Student: The target is an acyl-CoA dehydrogenase from Actinomycetota, possibly just one domain: MTLTELQPEPVELLGAACSRATSLIGPDLAALVSARITATLSGVPSTLDGDGLDDRDRDCLALVDQMLIDVASVSDATVASAARHFDSGGLSDFVTATYVTEARIRLGIAADLLLGGMA

The starting nanobody, numbered sequentially like the target, is: QVQLVESGGGLVQAGGSLRLACIASGRYFGLYSMAWFRQAPGKEREFVAAIIWYGDRTYYGESVKGRFTISRDNAKNTVYLQMNRLKPEDTAVYFCAASLFNGYLVGSPNVQDFWGQGTQVTVSS

This is the structural model for those sequences.
Amino acid sequence: MTLTELQPEPVELLGAACSRATSLIGPDLAALVSARITATLSGVPSTLDGDGLDDRDRDCLALVDQMLIDVASVSDATVASAARHFDSGGLSDFVTATYVTEARIRLGIAADLLLGGMA
Amino acid sequence: QVQLVESGGGLVQAGGSLRLACIASGRYFGLYSMAWFRQAPGKEREFVAAIIWYGDRTYYGESVKGRFTISRDNAKNTVYLQMNRLKPEDTAVYFCAASLFNGYLVGSPNVQDFWGQGTQVTVSS
């Protein structure tokens, strides 16, 4: 029995939030954020090294990295470097999308390891 | 913006085969998990198959396991569904979907970030 079969409404609501987050920041940035979080939390090899990334992507992923370590300690410089790539409200959208994406990835890992899900 | 365009649907006799293709736009298509769903008239959308970008694992709905095969070609931004030994109950509109979910949740229609328009598959008896 999968997590979806046991908890259908929470899974559906998280899915909707994640889809909204992808819309807010665009599919390319959402894919990069998702892949970086997955690599960090899973310990699998990252295929997204910085050599092919533009400045926006690098700055945003640097913020993601610090948020994963300790969000309370994220430096003003790291925030400013990411923020310069967004208009008013865009950084807030990005931070929100990052947290929703992290939640999805952590739930997927937990379901696979603890509940015997589809992965 | 990601767009998914399905092709390869049509009419086929029971026992026959079809190969569906889904072509995706997007620079980072290879970082999405891809899935096929289907919807028969008056029924809810049903999970058919998924291929996970992380680890290239595949998953199948129980009703198609052993008969359908999902695969992907990231160089062509394309995912395929090979459908063998088709039955009249396989008749449906087949939808390609993309999700950033990885693993267990990829089979839920509610976690998909993008959907194609669908392609009709009709299996005559």
């Amino acid at each position: 029995m999968t997590l979806t079969e046991l908890q259908p409404e929470p899974v559906e609501l998280l899915g909707a939030a994640c889809s909204r987050a992808t819309s807010l920041i665009g599919p390319d940035l959402a894919a990069l954020v998702s892949a970086r979080i997955t690599a960090t939390l899973s310990g699998v090899p990252s295929t997204l090294d910085g050599d092919g990334l533009d400045d926006r992507d690098r700055d945003c992923l640097a913020l993601v990295d610090q948020m994963l370590i300790d969000v309370a300690s994220v430096s003003d410089a790291t925030v400013a470097s990411a923020a310069r790539h967004f208009d008013s409200g865009g950084l807030s959208d990005f931070v929100t999308a990052t947290y929703v994406t992290e939640a999805r990835i952590r739930l997927g890992i937990a379901a696979d390891l603890l509940l015997g899900g589809m992965a | 913006q990601v767009q998914l365009v399905e092709s390869g649907g049509g009419l086929v006799q029971a026992g026959g085969s079809l190969r569906l293709a889904c072509i995706a736009s997007g620079r980072y298509f290879g970082l999405y998990s891809m899935a096929w769903f289907r919807q028969a008239p008056g029924k809810e959308r049903e999970f058919v198959a998924a291929i996970i970008w992380y680890g290239d694992r595949t998953y199948y709905g129980e009703s198609v396991k052993g008969r359908f095969t999902i695969s992907r070609d990231n160089a062509k931004n394309t995912v395929y569904l090979q459908m063998n030994r088709l039955k009249p109950e396989d008749t449906a509109v087949y939808f390609c979907a993309a999700s950033l979910f990885n693993g267990y949740l990829v089979g839920s229609p509610n976690v998909q970030d993008f959907w194609g328009q669908g392609t009709q598959v009709t299996v005559s008896s």

Tutor: All structures and binding outcomes here are model predictions, not laboratory measurements.

Student: The first trial puts asparagine in place of the binder's Tyr28, which rests on target Asp28 and Leu32, and tyrosine in place of Phe114, which lies against target Thr22 and Pro27. What happens?

Tutor: Predicted affinity decreases sharply, and the model cannot place the binder reliably. Losing the ring at 28 may matter, but so may the added hydroxyl at 114.

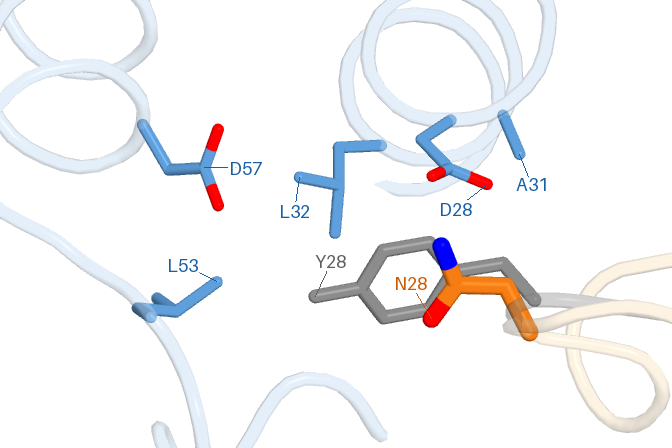
Asparagine in place of Tyr28 near target Asp28 and Leu32, with the old side chain gray, the new orange and target residues blue. The close-ups each come from a single predicted structure, whose polar contacts are dashed; the text goes by what most predictions agree on, which may be fewer bonds.

Student: Next come asparagine in place of Arg27, threonine in place of Tyr54 and histidine in place of Gln112. The originals respectively hydrogen-bond to target Gly52's backbone, touch target Thr38 and graze target Ser19.

Tutor: That comes out behind in the prediction, with no dependable pose. Shorter side chains at 27 and 54 may not reach their partners.

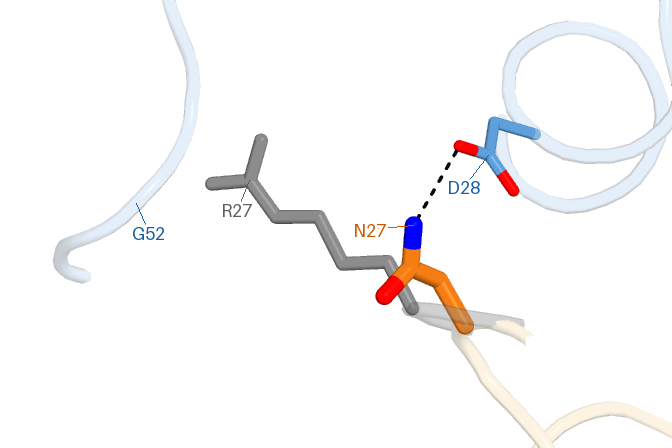
Asparagine in place of Arg27, near target Asp28 and Gly52.

Student: What about arginine in place of Gly26 and proline in place of Gly103? The glycines just brush target Asp28 and Asp112, respectively.

Tutor: The binder is far less likely to bind, by the model, and its position is uncertain. Either loop may need glycine's flexibility.

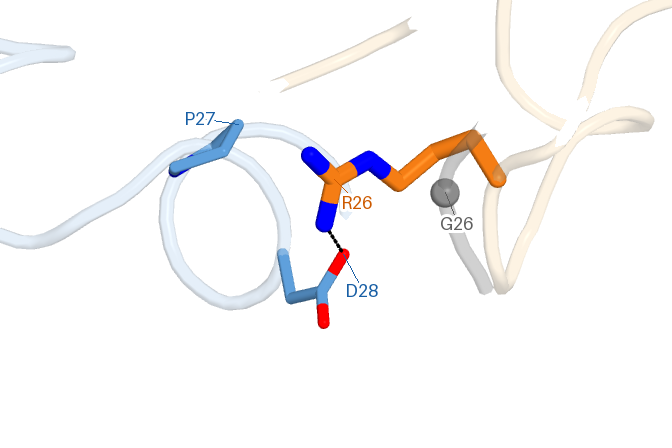
Arginine in place of Gly26, near target Pro27 and Asp28.

Student: Now histidine in place of both Tyr54 and Phe114, and lysine in place of Tyr104? Tyr104 touches target Thr2, Thr4, Gly117 and Met118, and its backbone hydrogen-bonds to target Asp112.

Tutor: The predicted loss is large, and no clear pose emerges. All three positions become more polar, which probably weakens their packing.

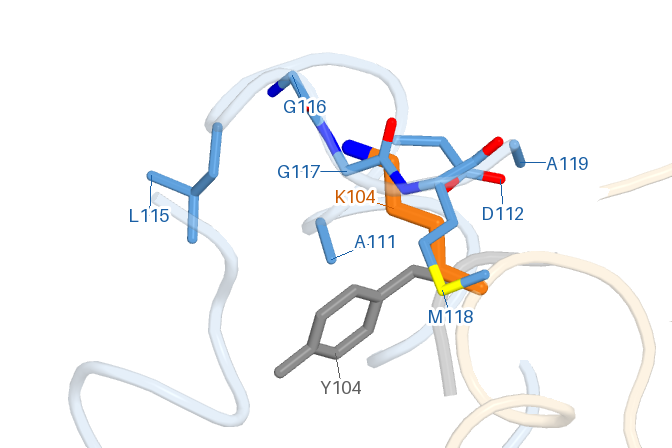
Lysine in place of Tyr104, overlaid on the earlier pose near target Asp112 and Met118.

Student: Suppose arginine in place of Gly26 returns, with leucine in place of Arg27 and phenylalanine in place of Leu105, which contacts target Val11 and Leu107?

Tutor: It falls far behind in the prediction, without a trustworthy pose. Leucine's side chain cannot make Arg27's hydrogen bond, though any of the edits could be responsible.

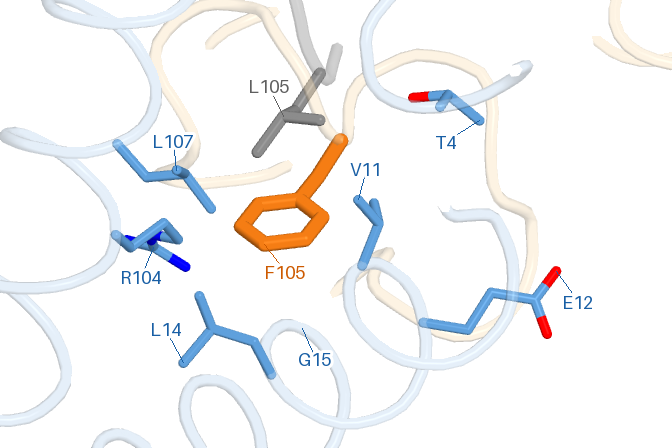
Phenylalanine in place of Leu105, near target Val11 and Leu107.

Student: And serine in place of Phe101, with leucine in place of Ser108? Phe101 sits against target Leu14, Gly15, Cys18 and Arg104, while Ser108 has no consistent partner.

Tutor: Predicted affinity increases, and this becomes the working design. Ser101 only grazes target Arg104, but Leu108 reaches target Thr4, and binder Leu105 now meets Arg104. Removing the bulky ring may let CDR3 settle differently, or the new leucine may supply the gain.

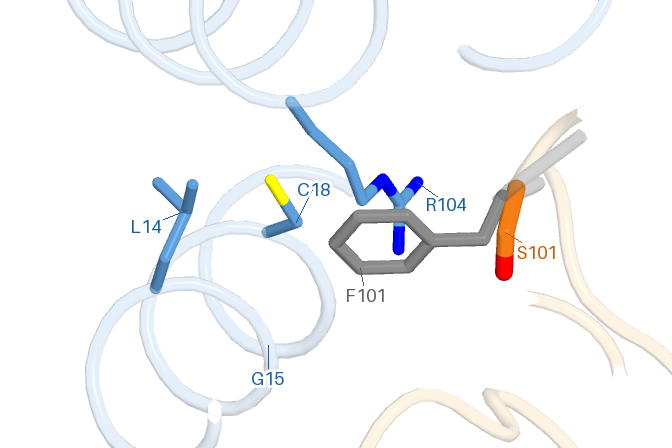
Serine in place of Phe101, near target Leu14, Cys18 and Arg104.

Student: How about isoleucine in place of Tyr28, still on target Asp28 and Leu32, and proline in place of Tyr54, still on target Thr38?

Tutor: That gives a predicted loss. Pro54 keeps Thr38, but Ile28 has no lasting contact, and binder Leu31 loses target Leu32. Tyrosine's broad ring may help seat CDR1.

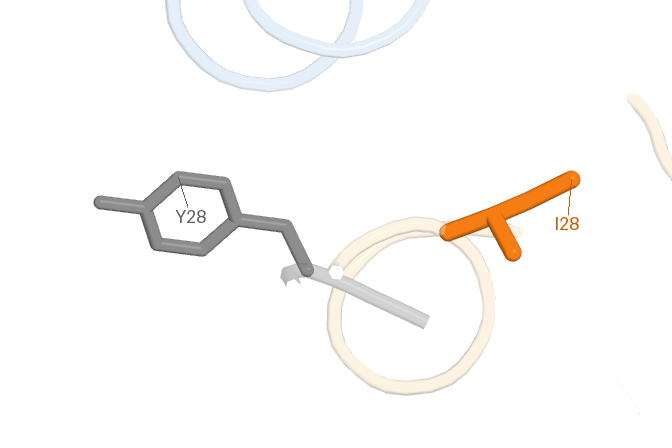
Isoleucine in place of Tyr28, with the old binder overlaid on the new pose and no target residue close enough to draw.

Student: Then phenylalanine in place of Tyr32 and alanine in place of Asn110? Tyr32 touches target Ala31 and hydrogen-bonds to target Pro27's backbone. Asn110 skims target Glu12, Gly15, Ala16 and Ser19.

Tutor: Predicted affinity is essentially unchanged, so the working design stays. Phe32 keeps Ala31, Ala110 rests on Glu12, and binder Val111 gains a backbone hydrogen bond to target Arg104. The lost hydroxyl seems dispensable, or compensated.

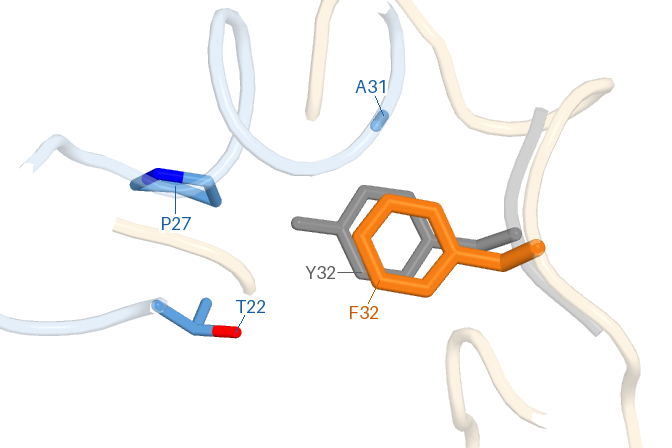
Phenylalanine in place of Tyr32, near target Pro27 and Ala31.

Student: What of isoleucine in place of Leu105, now on target Arg104 and Met118, and methionine in place of Phe114, on target Thr22 and Pro27?

Tutor: The model rates it much less likely to bind and finds no firm pose. Both replacements are hydrophobic, so shape may matter: isoleucine branches nearer the backbone, and methionine offers the proline no flat ring.

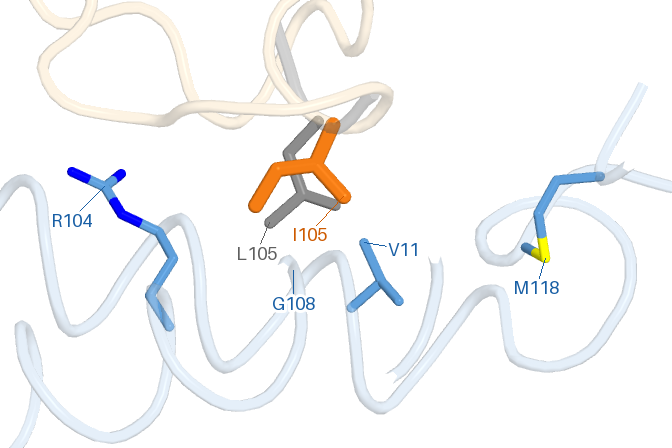
Isoleucine in place of Leu105, near target Arg104 and Met118.

Student: Next are leucine in place of Tyr28, threonine in place of Leu31 and phenylalanine in place of Leu100. Leu31 covers target Ala31, Leu32 and Ala35, and Leu100 covers target Ala30, Ala31 and Ser34.

Tutor: A steep predicted loss follows, with the pose unresolved. This alanine-rich helix may need a close fit, with threonine too small or phenylalanine too bulky, though the tyrosine is gone too.

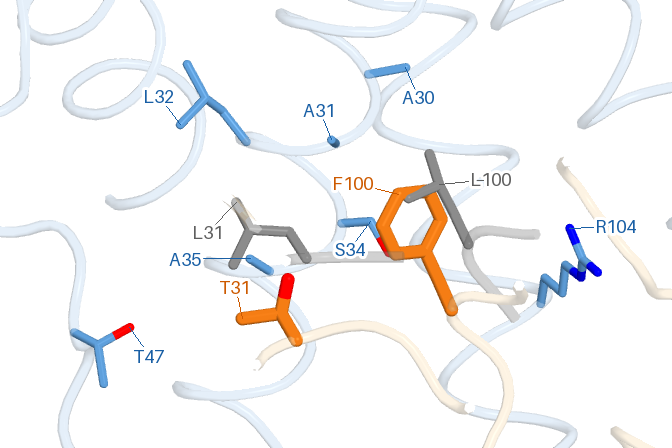
Phenylalanine in place of Leu100 and threonine in place of Leu31, near target Ala31, Ser34 and Ala35.

Student: What if phenylalanine in place of Tyr32 and alanine in place of Asn110 return, alongside leucine in place of Ile52, which has no regular target contact?

Tutor: This comes out ahead in the prediction, and all three edits join the working design. Phe32 and Ala110 sit as they did in that earlier trial. Binder Asn102 now hydrogen-bonds to target Ile105's backbone and touches target Gly108. Only Leu52 distinguishes the two trials, yet it also lacks a steady contact, so it presumably acts indirectly, perhaps by positioning CDR3.

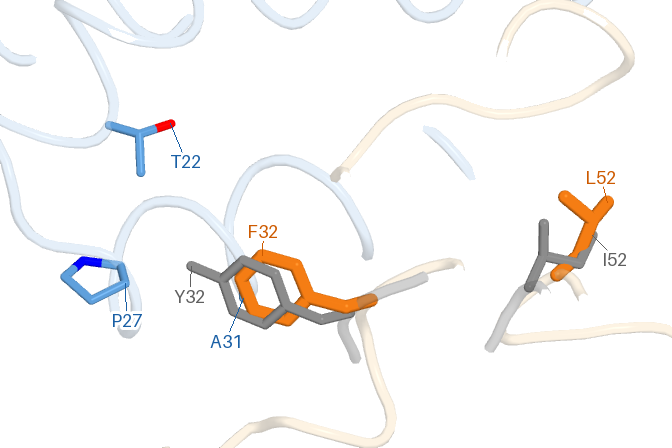
Phenylalanine in place of Tyr32 and leucine in place of Ile52, with target Pro27 and Ala31.

Student: And valine in place of Gly103, which brushes target Gly108 and Asp112, with phenylalanine in place of Tyr104, on target Asp112, Gly117 and Met118?

Tutor: Predicted affinity decreases greatly, leaving no reliable pose. Valine may crowd the target helix, though the missing hydroxyl cannot be ruled out.

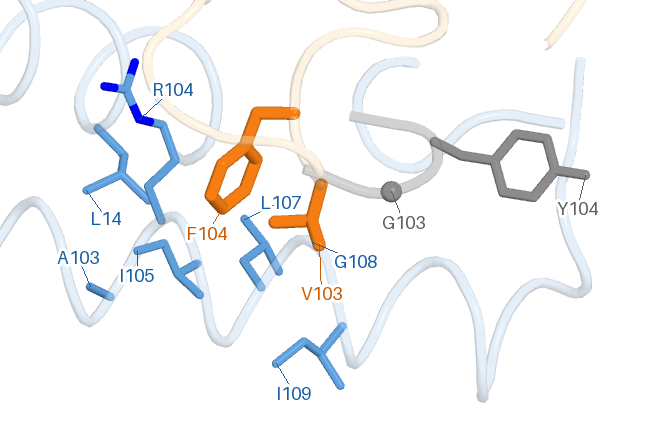
Phenylalanine in place of Tyr104 and valine in place of Gly103, overlaid on the earlier pose near target Arg104 and Gly108.

Student: Now phenylalanine in place of Tyr54, on target Thr38 and Val44, and glutamine in place of Ser101, which currently hydrogen-bonds to target Arg104?

Tutor: By the model, it is less likely to bind. Phe54 keeps only Thr38, Gln101 touches Arg104 without the hydrogen bond, and binder Asn102 loses its new contacts. A longer side chain at 101 may displace the loop.

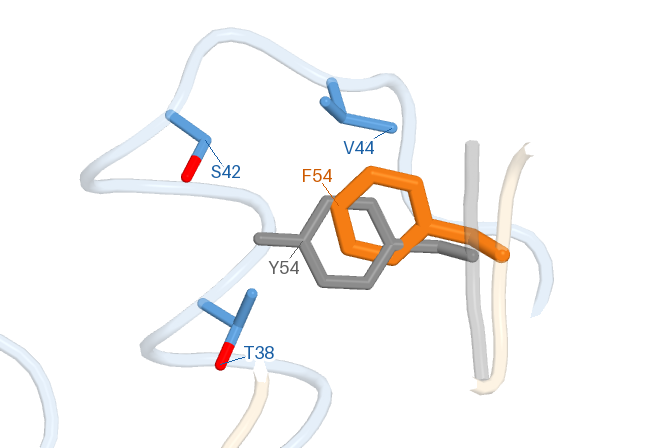
Phenylalanine in place of Tyr54, near target Thr38 and Val44.

Student: What about aspartate in place of Gly103, beside target Gly108 and Asp112, and phenylalanine in place of Leu108, on target Thr2 and Thr4?

Tutor: The prediction puts it behind. Phe108 touches target Thr4 and Met118, but Asp103 only grazes Gly108, binder Asn102 again loses its contacts, and Tyr54 leaves target Thr38. Aspartate may be repelled by Asp112, or simply lack room.

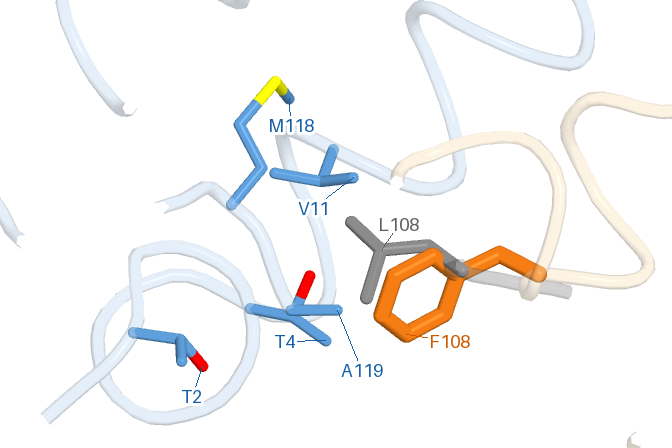
Phenylalanine in place of Leu108, near target Thr4 and Met118.

Student: Then leucine in place of both Tyr104 and Val111? Their backbones hydrogen-bond to target Asp112 and Arg104, respectively, and the tyrosine also lies on target Gly117 and Met118.

Tutor: That is a predicted gain, and both edits enter the working design. The backbone bonds survive. Leu104 nestles against target Ala111, Asp112, Leu115 and Met118, while Leu111 reaches target Leu14. Both probably improve hydrophobic packing, though their shares cannot be separated.

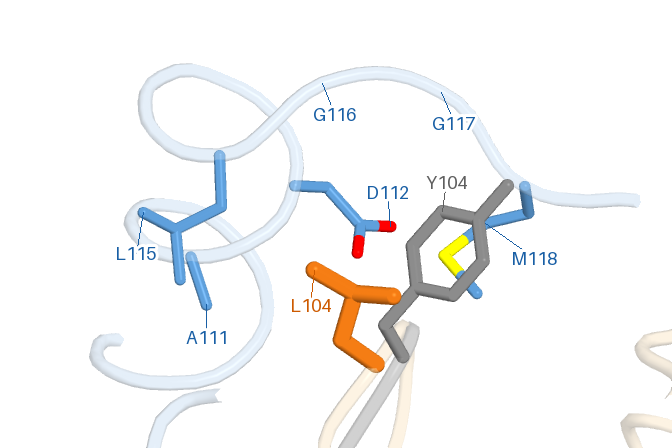
Leucine in place of Tyr104, near target Ala111, Leu115 and Met118.

Student: How about serine in place of Phe32, on target Ala31, and isoleucine in place of Leu111, on target Leu14?

Tutor: Predicted affinity decreases. Ser32 holds no contact, Ile111 shifts to target Val11, and binder Ser101 loses its hydrogen bond to target Arg104. A new salt bridge from binder Arg27 to target Asp57 apparently cannot compensate.

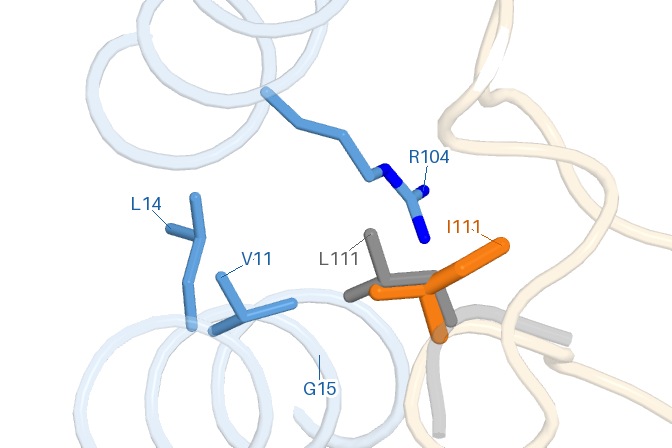
Isoleucine in place of Leu111, near target Val11 and Leu14.

Student: And isoleucine in place of Leu31, phenylalanine in place of Leu100 and alanine in place of Leu111? The first two flank target Ala31, and the third touches target Leu14.

Tutor: It ends up far behind in the prediction, with no convincing pose. Altering three leucines may spoil the fit on two helices at once.

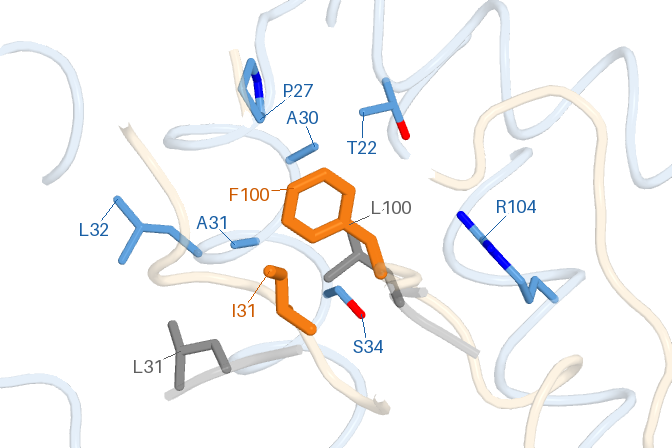
Phenylalanine in place of Leu100 and isoleucine in place of Leu31, overlaid on the earlier pose near target Ala31 and Ser34.

Student: Which design is best overall?

Tutor: The working design, carrying Phe32, Leu52, Ser101, Leu104, Leu108, Ala110 and Leu111. It has a confidently modelled interface and is far ahead of the start in the prediction: QVQLVESGGGLVQAGGSLRLACIASGRYFGLFSMAWFRQAPGKEREFVAAILWYGDRTYYGESVKGRFTISRDNAKNTVYLQMNRLKPEDTAVYFCAASLSNGLLVGLPALQDFWGQGTQVTVSS

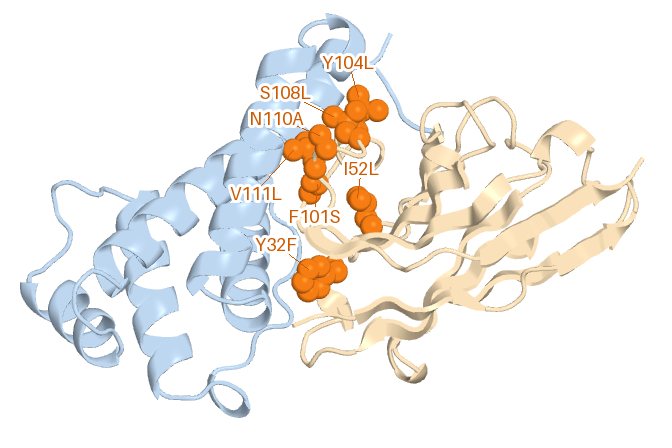
The final complex, with the target pale blue, the binder pale orange and side chains changed from the start as orange spheres.

Student: So what does this target want from a binder?

Tutor: The predictions favor hydrophobic side chains fitted against its helices. Binder Leu31, Phe32 and Leu100 cover the patch around target Ala31, with Tyr28 on target Leu32, Tyr54 on target Thr38 and Phe114 on target Pro27. In CDR3, leucines at 104, 105, 108 and 111 meet target Leu115, Leu107, Val11 and Leu14, respectively, while leucine at 52 seems to help indirectly.

Polar anchors complete the modelled interface: binder Ser101 and Asp113 engage target Arg104, and Asn102 bonds to target Ile105's backbone. The predictions lean against replacing Gly103, enlarging 100 or 101, removing the rings at 28, 32, 54 or 114, and exchanging interface leucines for isoleucine. These edits all came in combinations, so each individual preference remains an inference.